A protein surface that exposes leucine, valine and tryptophan side chains beside charged ones poses a chemical problem: how does a partner cover the oily parts without stranding polar groups away from water? That is the situation on our target, a DUF4188 domain-containing protein from Alkalicoccobacillus, where helices, strands and loops together form the site.

The target sequence, which may be one domain of the protein, is: MKKNRVAVKPDAPLAVFIIGVKINKLWAVHSWLKSVLAMKPMVDELYRNKEELGFYHTEYYLSWRGVTLVQYWKSNEAIMSYSRGKKHTKAYKLFYQTAAANTSLGIFHEAYSIEPNQYHSLYVNMPESGLLKALENN

We start from a helical minibinder of 70 residues: MHLSREDKRVIALILRIAQILLATPGEDGAQAGNDAAEILRRLRPSLGPRSKRFADALISVIEDFAEAYS

This is the structural model for those sequences.
């Protein structure tokens, strides 16, 4: 590969959706394990319906006691439409339902709408990841 | 709750397996889950009682989510 320094042109709006879980009660293995793994069918469903939903990409950040997903979407409206809608949301709703009922872990999410030219990137000797991967082919 | 050193190691292993399964997309993830469950079944006899229950929890959850991809 001849590219050592790559940047995304920031000429389109986008949204960033951050979903995270933290395990509070390590010994409650069955409870938190079920919730953590429930995120998988949710993410798989998003990828199967990317174009319809306005979903671009999920990046996983794994830690000692948790998982954080940084997701890139076309817009905040797309995120809201997905989370409130009936299409392709069965796994998403199951994840939140399971996690909310489960004191062995905490969950959070944050959503940010970003205007064109209000973001910047640089990738040096990196694989295609993050925002670069999210905006490639979109 | 009083956890042995083995219990803590098994929990840490289970968490790492779960994280890897989460980050492995589609059918490859389902296959990796089945492989992990089989390995845990082979290891189970050598574990203490509580660690057996932890291993069984992962196997059970993997089997529950395998149906989502069938």
């Amino acid at each position: 590969m001849k590219k050592n320094r790559v940047a995304v042109k920031p000429d389109a709006p986008l949204a960033v959706f951050i979903i995270g879980v933290k395990i509070n009660k390590l010994w409650a293995v069955h409870s938190w394990l079920k919730s953590v793994l429930a995120m998988k069918p949710m993410v798989d469903e998003l990828y199967r319906n990317k174009e319809e939903l306005g979903f671009y990409h999920t990046e996983y950040y794994l830690s000692w006691r948790g998982v954080t997903l940084v997701q890139y979407w076309k817009s905040n409206e797309a995120i809201m439409s997905y989370s409130r809608g009936k299409k392709h949301t069965k796994a998403y709703k199951l994840f939140y339902q399971t996690a909310a009922a489960n004191t062995s872990l905490g969950i959070f999410h944050e959503a940010y709408s970003i205007e064109p030219n209000q973001y910047h990137s640089l990738y040096v000797n990196m694989p295609e990841s993050g925002l670069l991967k999210a905006l490639e082919n979109n | 709750m009083h956890l042995s050193r083995e219990d803590k190691r098994v929990i840490a292993l289970i968490l790492r397996i779960a994280q890897i399964l989460l980050a492995t997309p589609g059918e490859d993830g389902a296959q990796a889950g089945n492989d992990a469950a089989e390995i845990l079944r082979r290891l189970r006899p050598s574990l203490g009682p509580r660690s057996k229950r932890f291993a069984d929890a992962l196997i059970s959850v993997i089997e529950d989510f395998a149906e989502a991809y069938s």

All structures and binding effects here are computed predictions, not measurements. We take a ranked series of variants in order, each made from the running best and compared with it.

## Variant 1

We begin with p.Gln19Val and p.Gly26Pro, and predicted binding is stronger. In the binder's first helix, Gln19 lies against target Leu62 and hydrogen-bonds to the backbone of target Ser63 and Gly66. Valine gives up those bonds and meets the target's Tyr60 and Val67, while binder Leu15 picks up target Leu62 and Gly66. In the second helix, Pro26 rests against target Asp44, which glycine only grazes.

A small nonpolar side chain plausibly suits these hydrophobic strand residues, but we cannot divide the credit between the replacements. Both are carried forward.

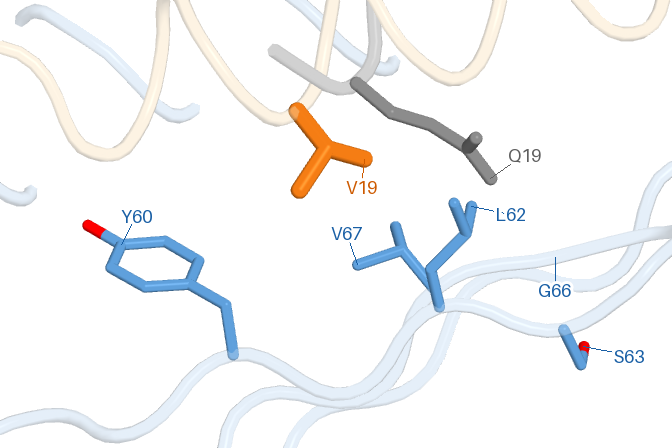
Binder p.Gln19Val, with the old side chain gray, the new one orange, and target Tyr60, Leu62, Ser63, Gly66 and Val67 blue. The close-ups each come from a single predicted structure, whose polar contacts are dashed; a bond that most other predictions lack is treated as absent in the text.

## Variant 2

With p.Pro26Ala and p.Tyr69Met, predicted affinity is higher again. Alanine keeps proline's contact with target Asp44. Near the end of the binder's third helix, Tyr69 leans on target Pro41, whereas methionine hardly reaches it. These contacts do not explain the gain. The pair joins the running best.

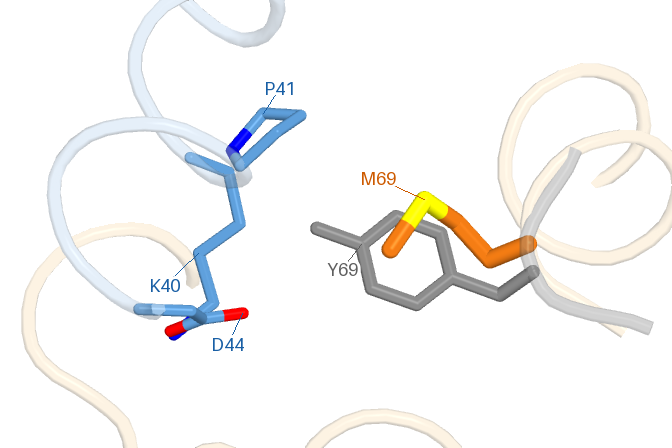
Binder p.Tyr69Met beside target Lys40, Pro41 and Asp44.

## Variant 3

Restoring proline alone, p.Ala26Pro, leaves predicted binding about the same. Either residue touches target Asp44, although binder Val61 now loses target Leu37. Since alanine and proline look interchangeable here, we can infer that the previous gain comes mainly from position 69. We keep Ala26.

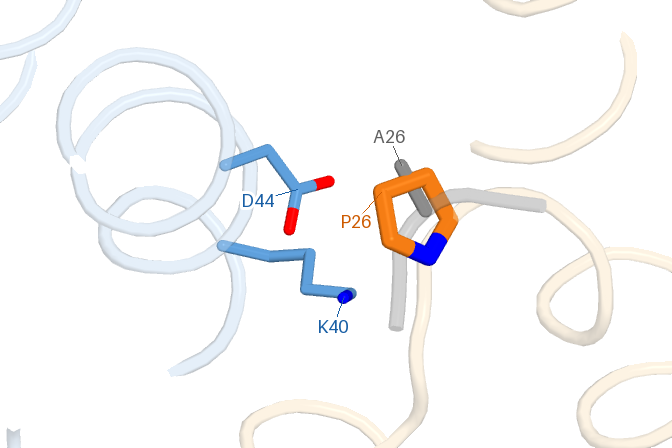
Binder p.Ala26Pro with target Lys40 and Asp44.

## Variant 4

The variant carrying p.Ile11Leu and p.Leu22Ile is expected to be a much weaker binder. Both positions are in the first helix. Leu11 retains target Leu26 and Val29 but loses target Trp32. Ile22 keeps leucine's packing partners and adds target Val36, yet the backbone hydrogen bonds from this position to target Lys40 and Tyr60 disappear.

Leucine and isoleucine are isomers, so shape is the likely issue. Branching next to the backbone at position 22 may disturb those bonds, though either replacement could be responsible. Neither is kept.

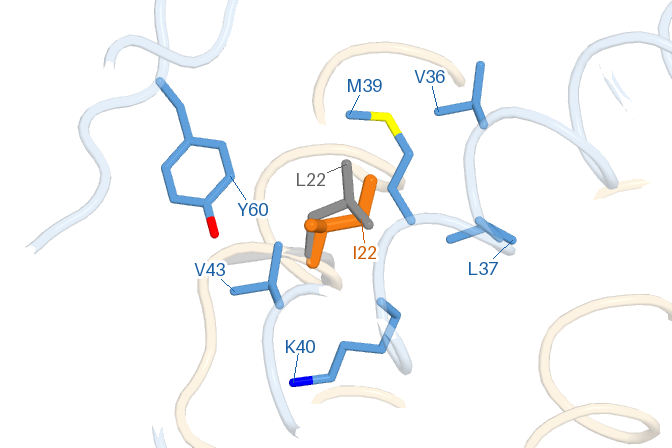
Binder p.Leu22Ile among target Val36, Leu37, Met39, Lys40 and Tyr60.

## Variant 5

Next come p.Val19Trp and p.Ala26Asp, and predicted affinity is far lower. Tryptophan spreads over target Val36, Leu62, Gly66 and Val67 but drops valine's contact with target Tyr60, and binder Leu15 loses target Ile23. Binder Asp26 forms a salt bridge with target Arg48 while bringing its negative charge close to target Asp44.

The bulky ring may displace its neighbours, the like charges may repel, or both may happen. The running best stands.

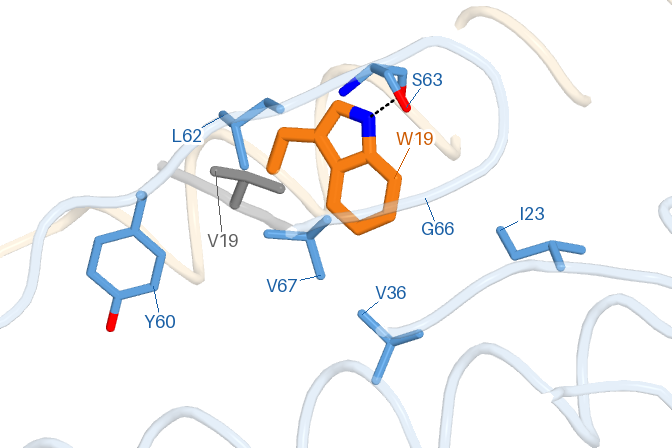
Binder p.Val19Trp with target Val36, Tyr60, Leu62, Gly66 and Val67.

## Variant 6

The single replacement p.Ala18Phe makes predicted binding much weaker. Ala18, in the binder's first helix, touches target Leu37, and phenylalanine also reaches target Val36, Met39 and Val67. But look along the helix: binder Leu15, Arg16 and Leu21 lose target Gly66, Leu62 and Leu37, respectively.

The ring probably acts as a wedge where there is room only for something small. A side chain can gain contacts at the expense of the interface around it. Alanine stays.

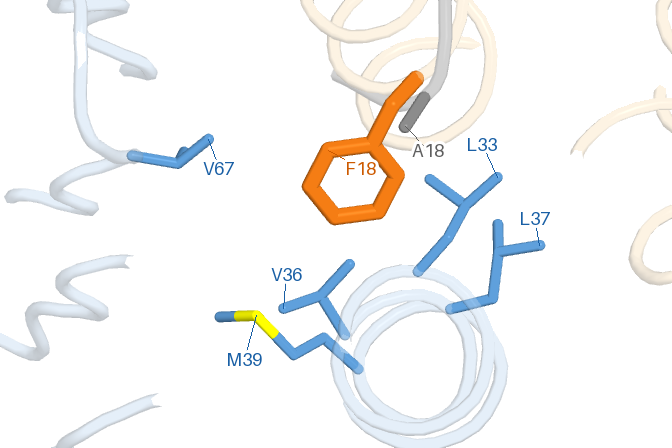
Binder p.Ala18Phe among target Leu33, Val36, Leu37, Met39 and Val67.

## Variant 7

When p.Lys8Leu is paired with p.Val19Glu, predicted binding is weaker. In the first helix, binder Lys8 lies against target Trp64, while leucine merely brushes that ring and target Leu26. Glu19 trades the target's Tyr60 and Val67 for its Leu62.

Taking a carboxylate out of water on a nonpolar patch is usually costly, which may explain the result, but the replacement at position 8 could also contribute. We carry neither forward.

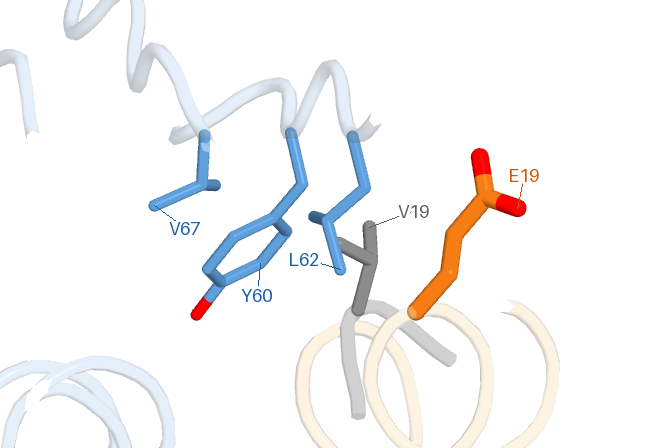
Binder p.Val19Glu beside target Tyr60, Leu62 and Val67.

## Variant 8

Combining p.Ala26Pro with p.Phe54Leu gives lower predicted affinity. Proline still meets target Asp44, and Leu54, in the third helix, keeps phenylalanine's partners, target Trp27 and Val29. The shifts are elsewhere: among them, binder Ile11 loses target Val29 and Trp32, while binder Ile14 gains that tryptophan.

Proline alone makes little difference, so suspicion falls on Leu54 or on the combination. The running best is unchanged.

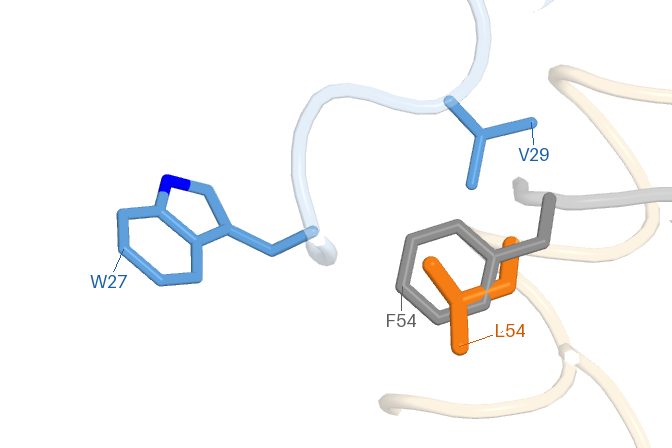
Binder p.Phe54Leu with target Trp27 and Val29.

## Variant 9

With p.Ile11Arg, the design is expected to be a far weaker binder. Binder Ile11 nestles among target Leu26, Val29 and Trp32. The arginine variant cannot be placed reliably on the target, so we have no new contacts to interpret. A reasonable inference is that this hydrophobic cluster accommodates a long, charged side chain poorly. We retain isoleucine.

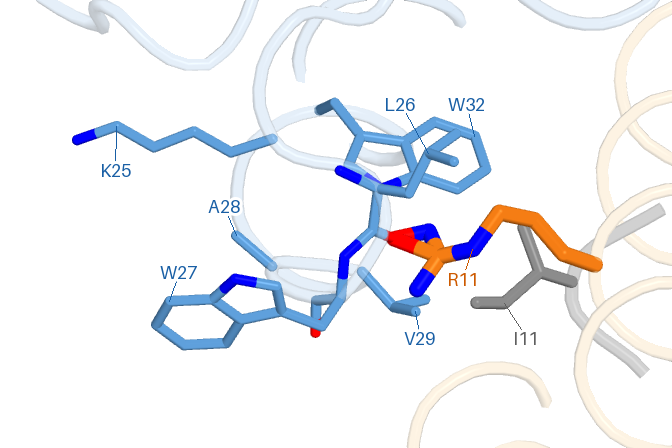
Binder p.Ile11Arg with target Leu26, Trp27, Val29 and Trp32.

## Variant 10

Now take p.Leu58Gly, for which predicted binding is stronger. From the binder's third helix, Leu58 presses on target Leu33; glycine only skims that residue and target Val29. Around it, binder Ile14, Val19 and Ile62 gain target Trp32, Leu62 and Leu33, respectively. Meanwhile binder Ile11 loses target Trp32, and binder Ala18 and Val61 ease away from target Leu37.

Glycine usually destabilizes a helix, so this is surprising. Removing the side chain may let the helices settle differently, though the mixed contact changes offer no firm explanation. Gly58 enters the running best.

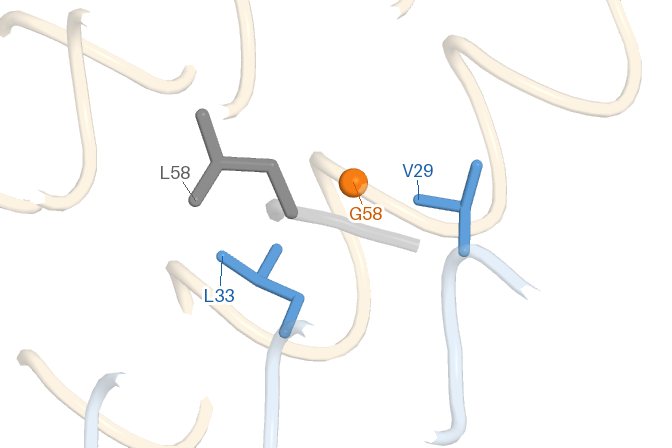
Binder p.Leu58Gly beside target Val29 and Leu33.

## Variant 11

Together, p.Gln31Glu and p.Phe54Leu leave predicted affinity essentially unchanged. Position 31, in the binder's second helix, makes no lasting target contact as either amide or acid. Leu54 covers target Trp27 and Val29, as phenylalanine does. The preserved contacts fit the level result, and neither replacement is adopted.

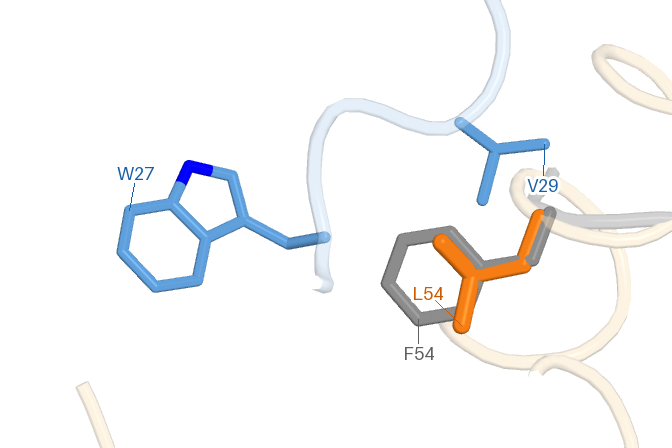
Binder p.Phe54Leu next to target Trp27 and Val29.

## Variant 12

For p.Ile11Phe with p.Pro25Gln, predicted binding is about the same. In the current running best, binder Ile11 rests on target Leu26 alone. Phenylalanine extends to target Trp27 and Val29 too, while binder Ala57 loses target His30. In the binder's loop, either residue at position 25 just grazes target Lys40.

Position 11 thus appears able to hold an aromatic ring, at least in this pairing, but without evident benefit. We keep neither replacement.

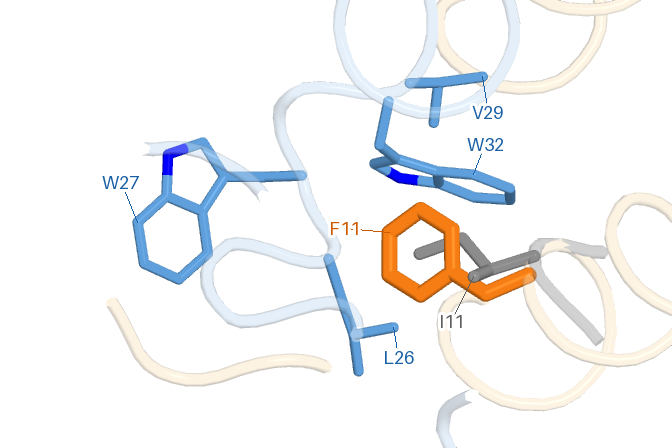
Binder p.Ile11Phe among target Leu26, Trp27, Val29 and Trp32.

## Variant 13

Introduce p.Leu3Trp and p.Ala18Leu, and predicted affinity is lower. In the binder's opening loop, Trp3 keeps target Leu26 and adds target Trp27. Leu18 presses against target Leu33, Val36 and Leu37, which alanine now scarcely touches.

Binder Leu15 and Arg16 lose target Gly66 and Leu62, just as they do with phenylalanine at position 18. That repetition suggests crowding there, although we cannot exclude an effect of Trp3. Both replacements are set aside.

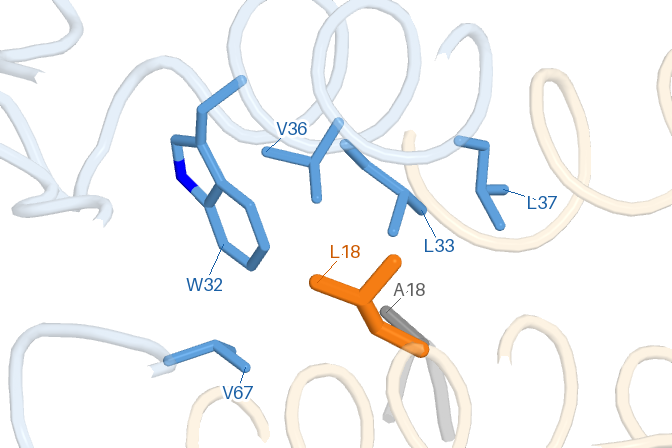
Binder p.Ala18Leu with target Trp32, Leu33, Val36, Leu37 and Val67.

## Variant 14

After p.Ile62Met, predicted binding is comparable to that of the running best. Ile62, in the binder's third helix, sits against target Leu33, and methionine makes only glancing contact. Binder Leu22 gains target Val36 and Leu37, which may offset that loosening. Isoleucine remains.

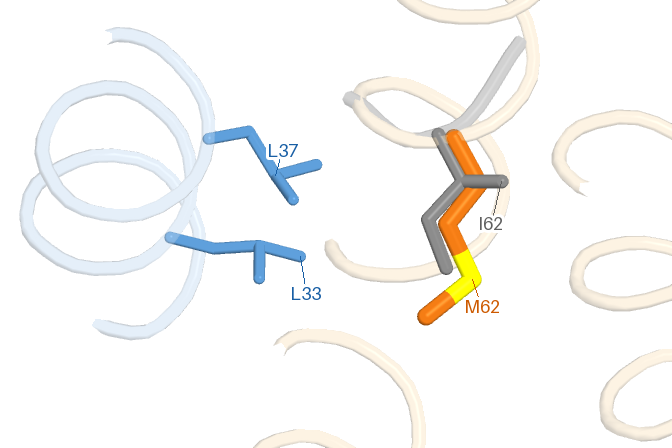
Binder p.Ile62Met beside target Leu33 and Leu37.

## Variant 15

Here p.Phe54Leu appears on its own, and predicted affinity holds steady. Both side chains contact target Trp27 and Val29, so an aromatic ring seems unnecessary in this setting. The weaker predicted binding of variant 8 may depend on its accompanying Pro26, or on the binder still having Leu58. We stay with Phe54.

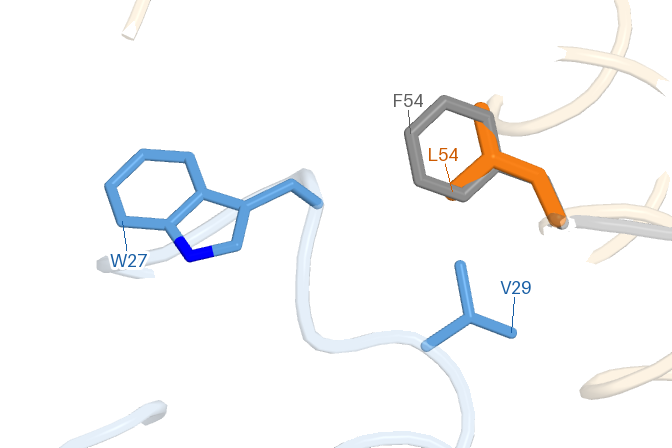
Target Trp27 and Val29 around binder p.Phe54Leu.

## Variant 16

The p.Ser60Asp variant is expected to bind about as well as the running best. Ser60, in the binder's third helix, only brushes target His30, whereas aspartate lies against it and forms a hydrogen bond. Such a bond has to replace bonds to water, which may be why it brings no clear advantage. Serine is retained.

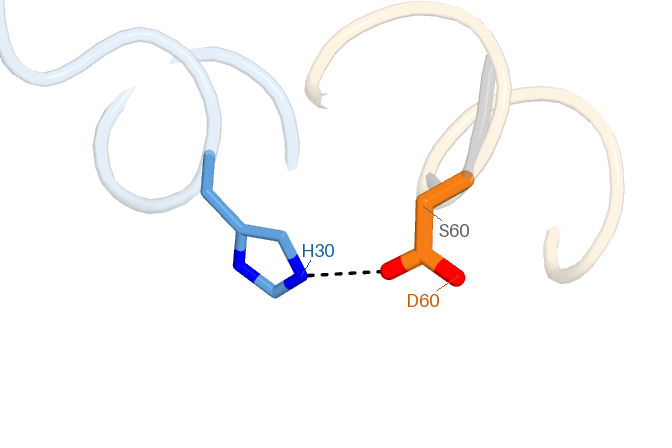
Binder p.Ser60Asp beside target His30.

## Variant 17

With p.Phe54Val and p.Met69Leu, predicted binding is again little changed. Val54 loses target Trp27 and hardly reaches target Val29. Binder Met69, which in this background rests on target Lys40, gives way to a leucine with no persistent target contact. Binder Ile14 also loses target Trp32.

These contacts seem dispensable here, although the pairing could hide opposing effects. Neither replacement is carried forward.

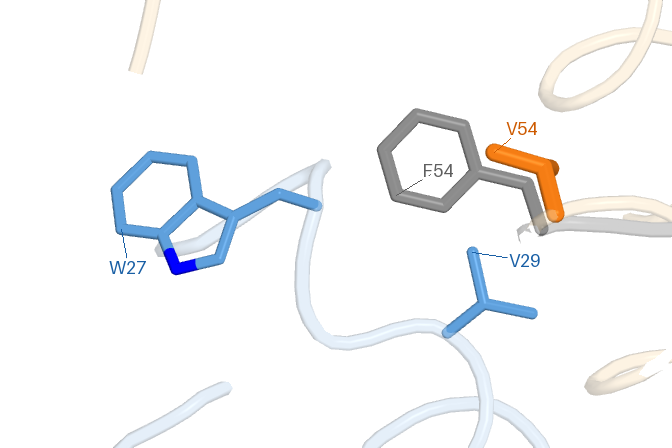
Binder p.Phe54Val beside target Trp27 and Val29.

## What this target wants

The overall best is variant 10, which carries p.Gln19Val, p.Gly26Ala, p.Leu58Gly and p.Tyr69Met relative to the start. Its predicted binding is much stronger than that of the starting design, and its interface is modelled with confidence.

Its sequence is: MHLSREDKRVIALILRIAVILLATPAEDGAQAGNDAAEILRRLRPSLGPRSKRFADAGISVIEDFAEAMS

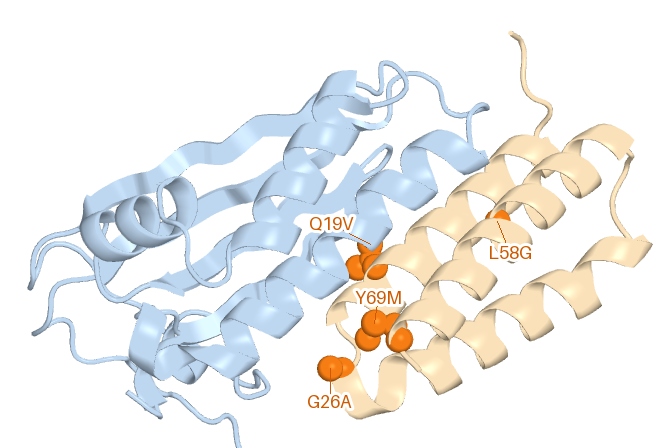
The whole final complex, with the target pale blue, the binder pale orange and the side chains that differ from the start as orange spheres.

The predictions favor a closely fitting, nonpolar face on the binder's first helix. Binder Ile11, Ile14 and Leu15 together cover target Ile23, Leu26, Val29, Trp32 and Leu33, and binder Val19 meets target Leu62 and Val67. Binder Leu22 combines packing with backbone hydrogen bonds to target Lys40 and Tyr60. On this face, the preferred pattern is a hydrophobic residue at 11, a small one at 18, a compact nonpolar one at 19 and leucine at 22, with the last two preferences inferred from paired replacements.

The third helix supplies the other flank, where binder Val61, Ile62 and Phe65 cover the target helix around its Leu33 and Leu37. Here the predictions favor glycine over leucine at binder position 58 and, by inference, methionine over tyrosine at 69. Once Gly58 is present, position 54 tolerates smaller nonpolar side chains.

The predictions argue against bulk at binder position 18 and arginine at 11 and, less directly, against a large ring or a charge at 19 and the joint exchange of isomers at 11 and 22. Above all, they favor side chains that fit while leaving their neighbours seated on the target.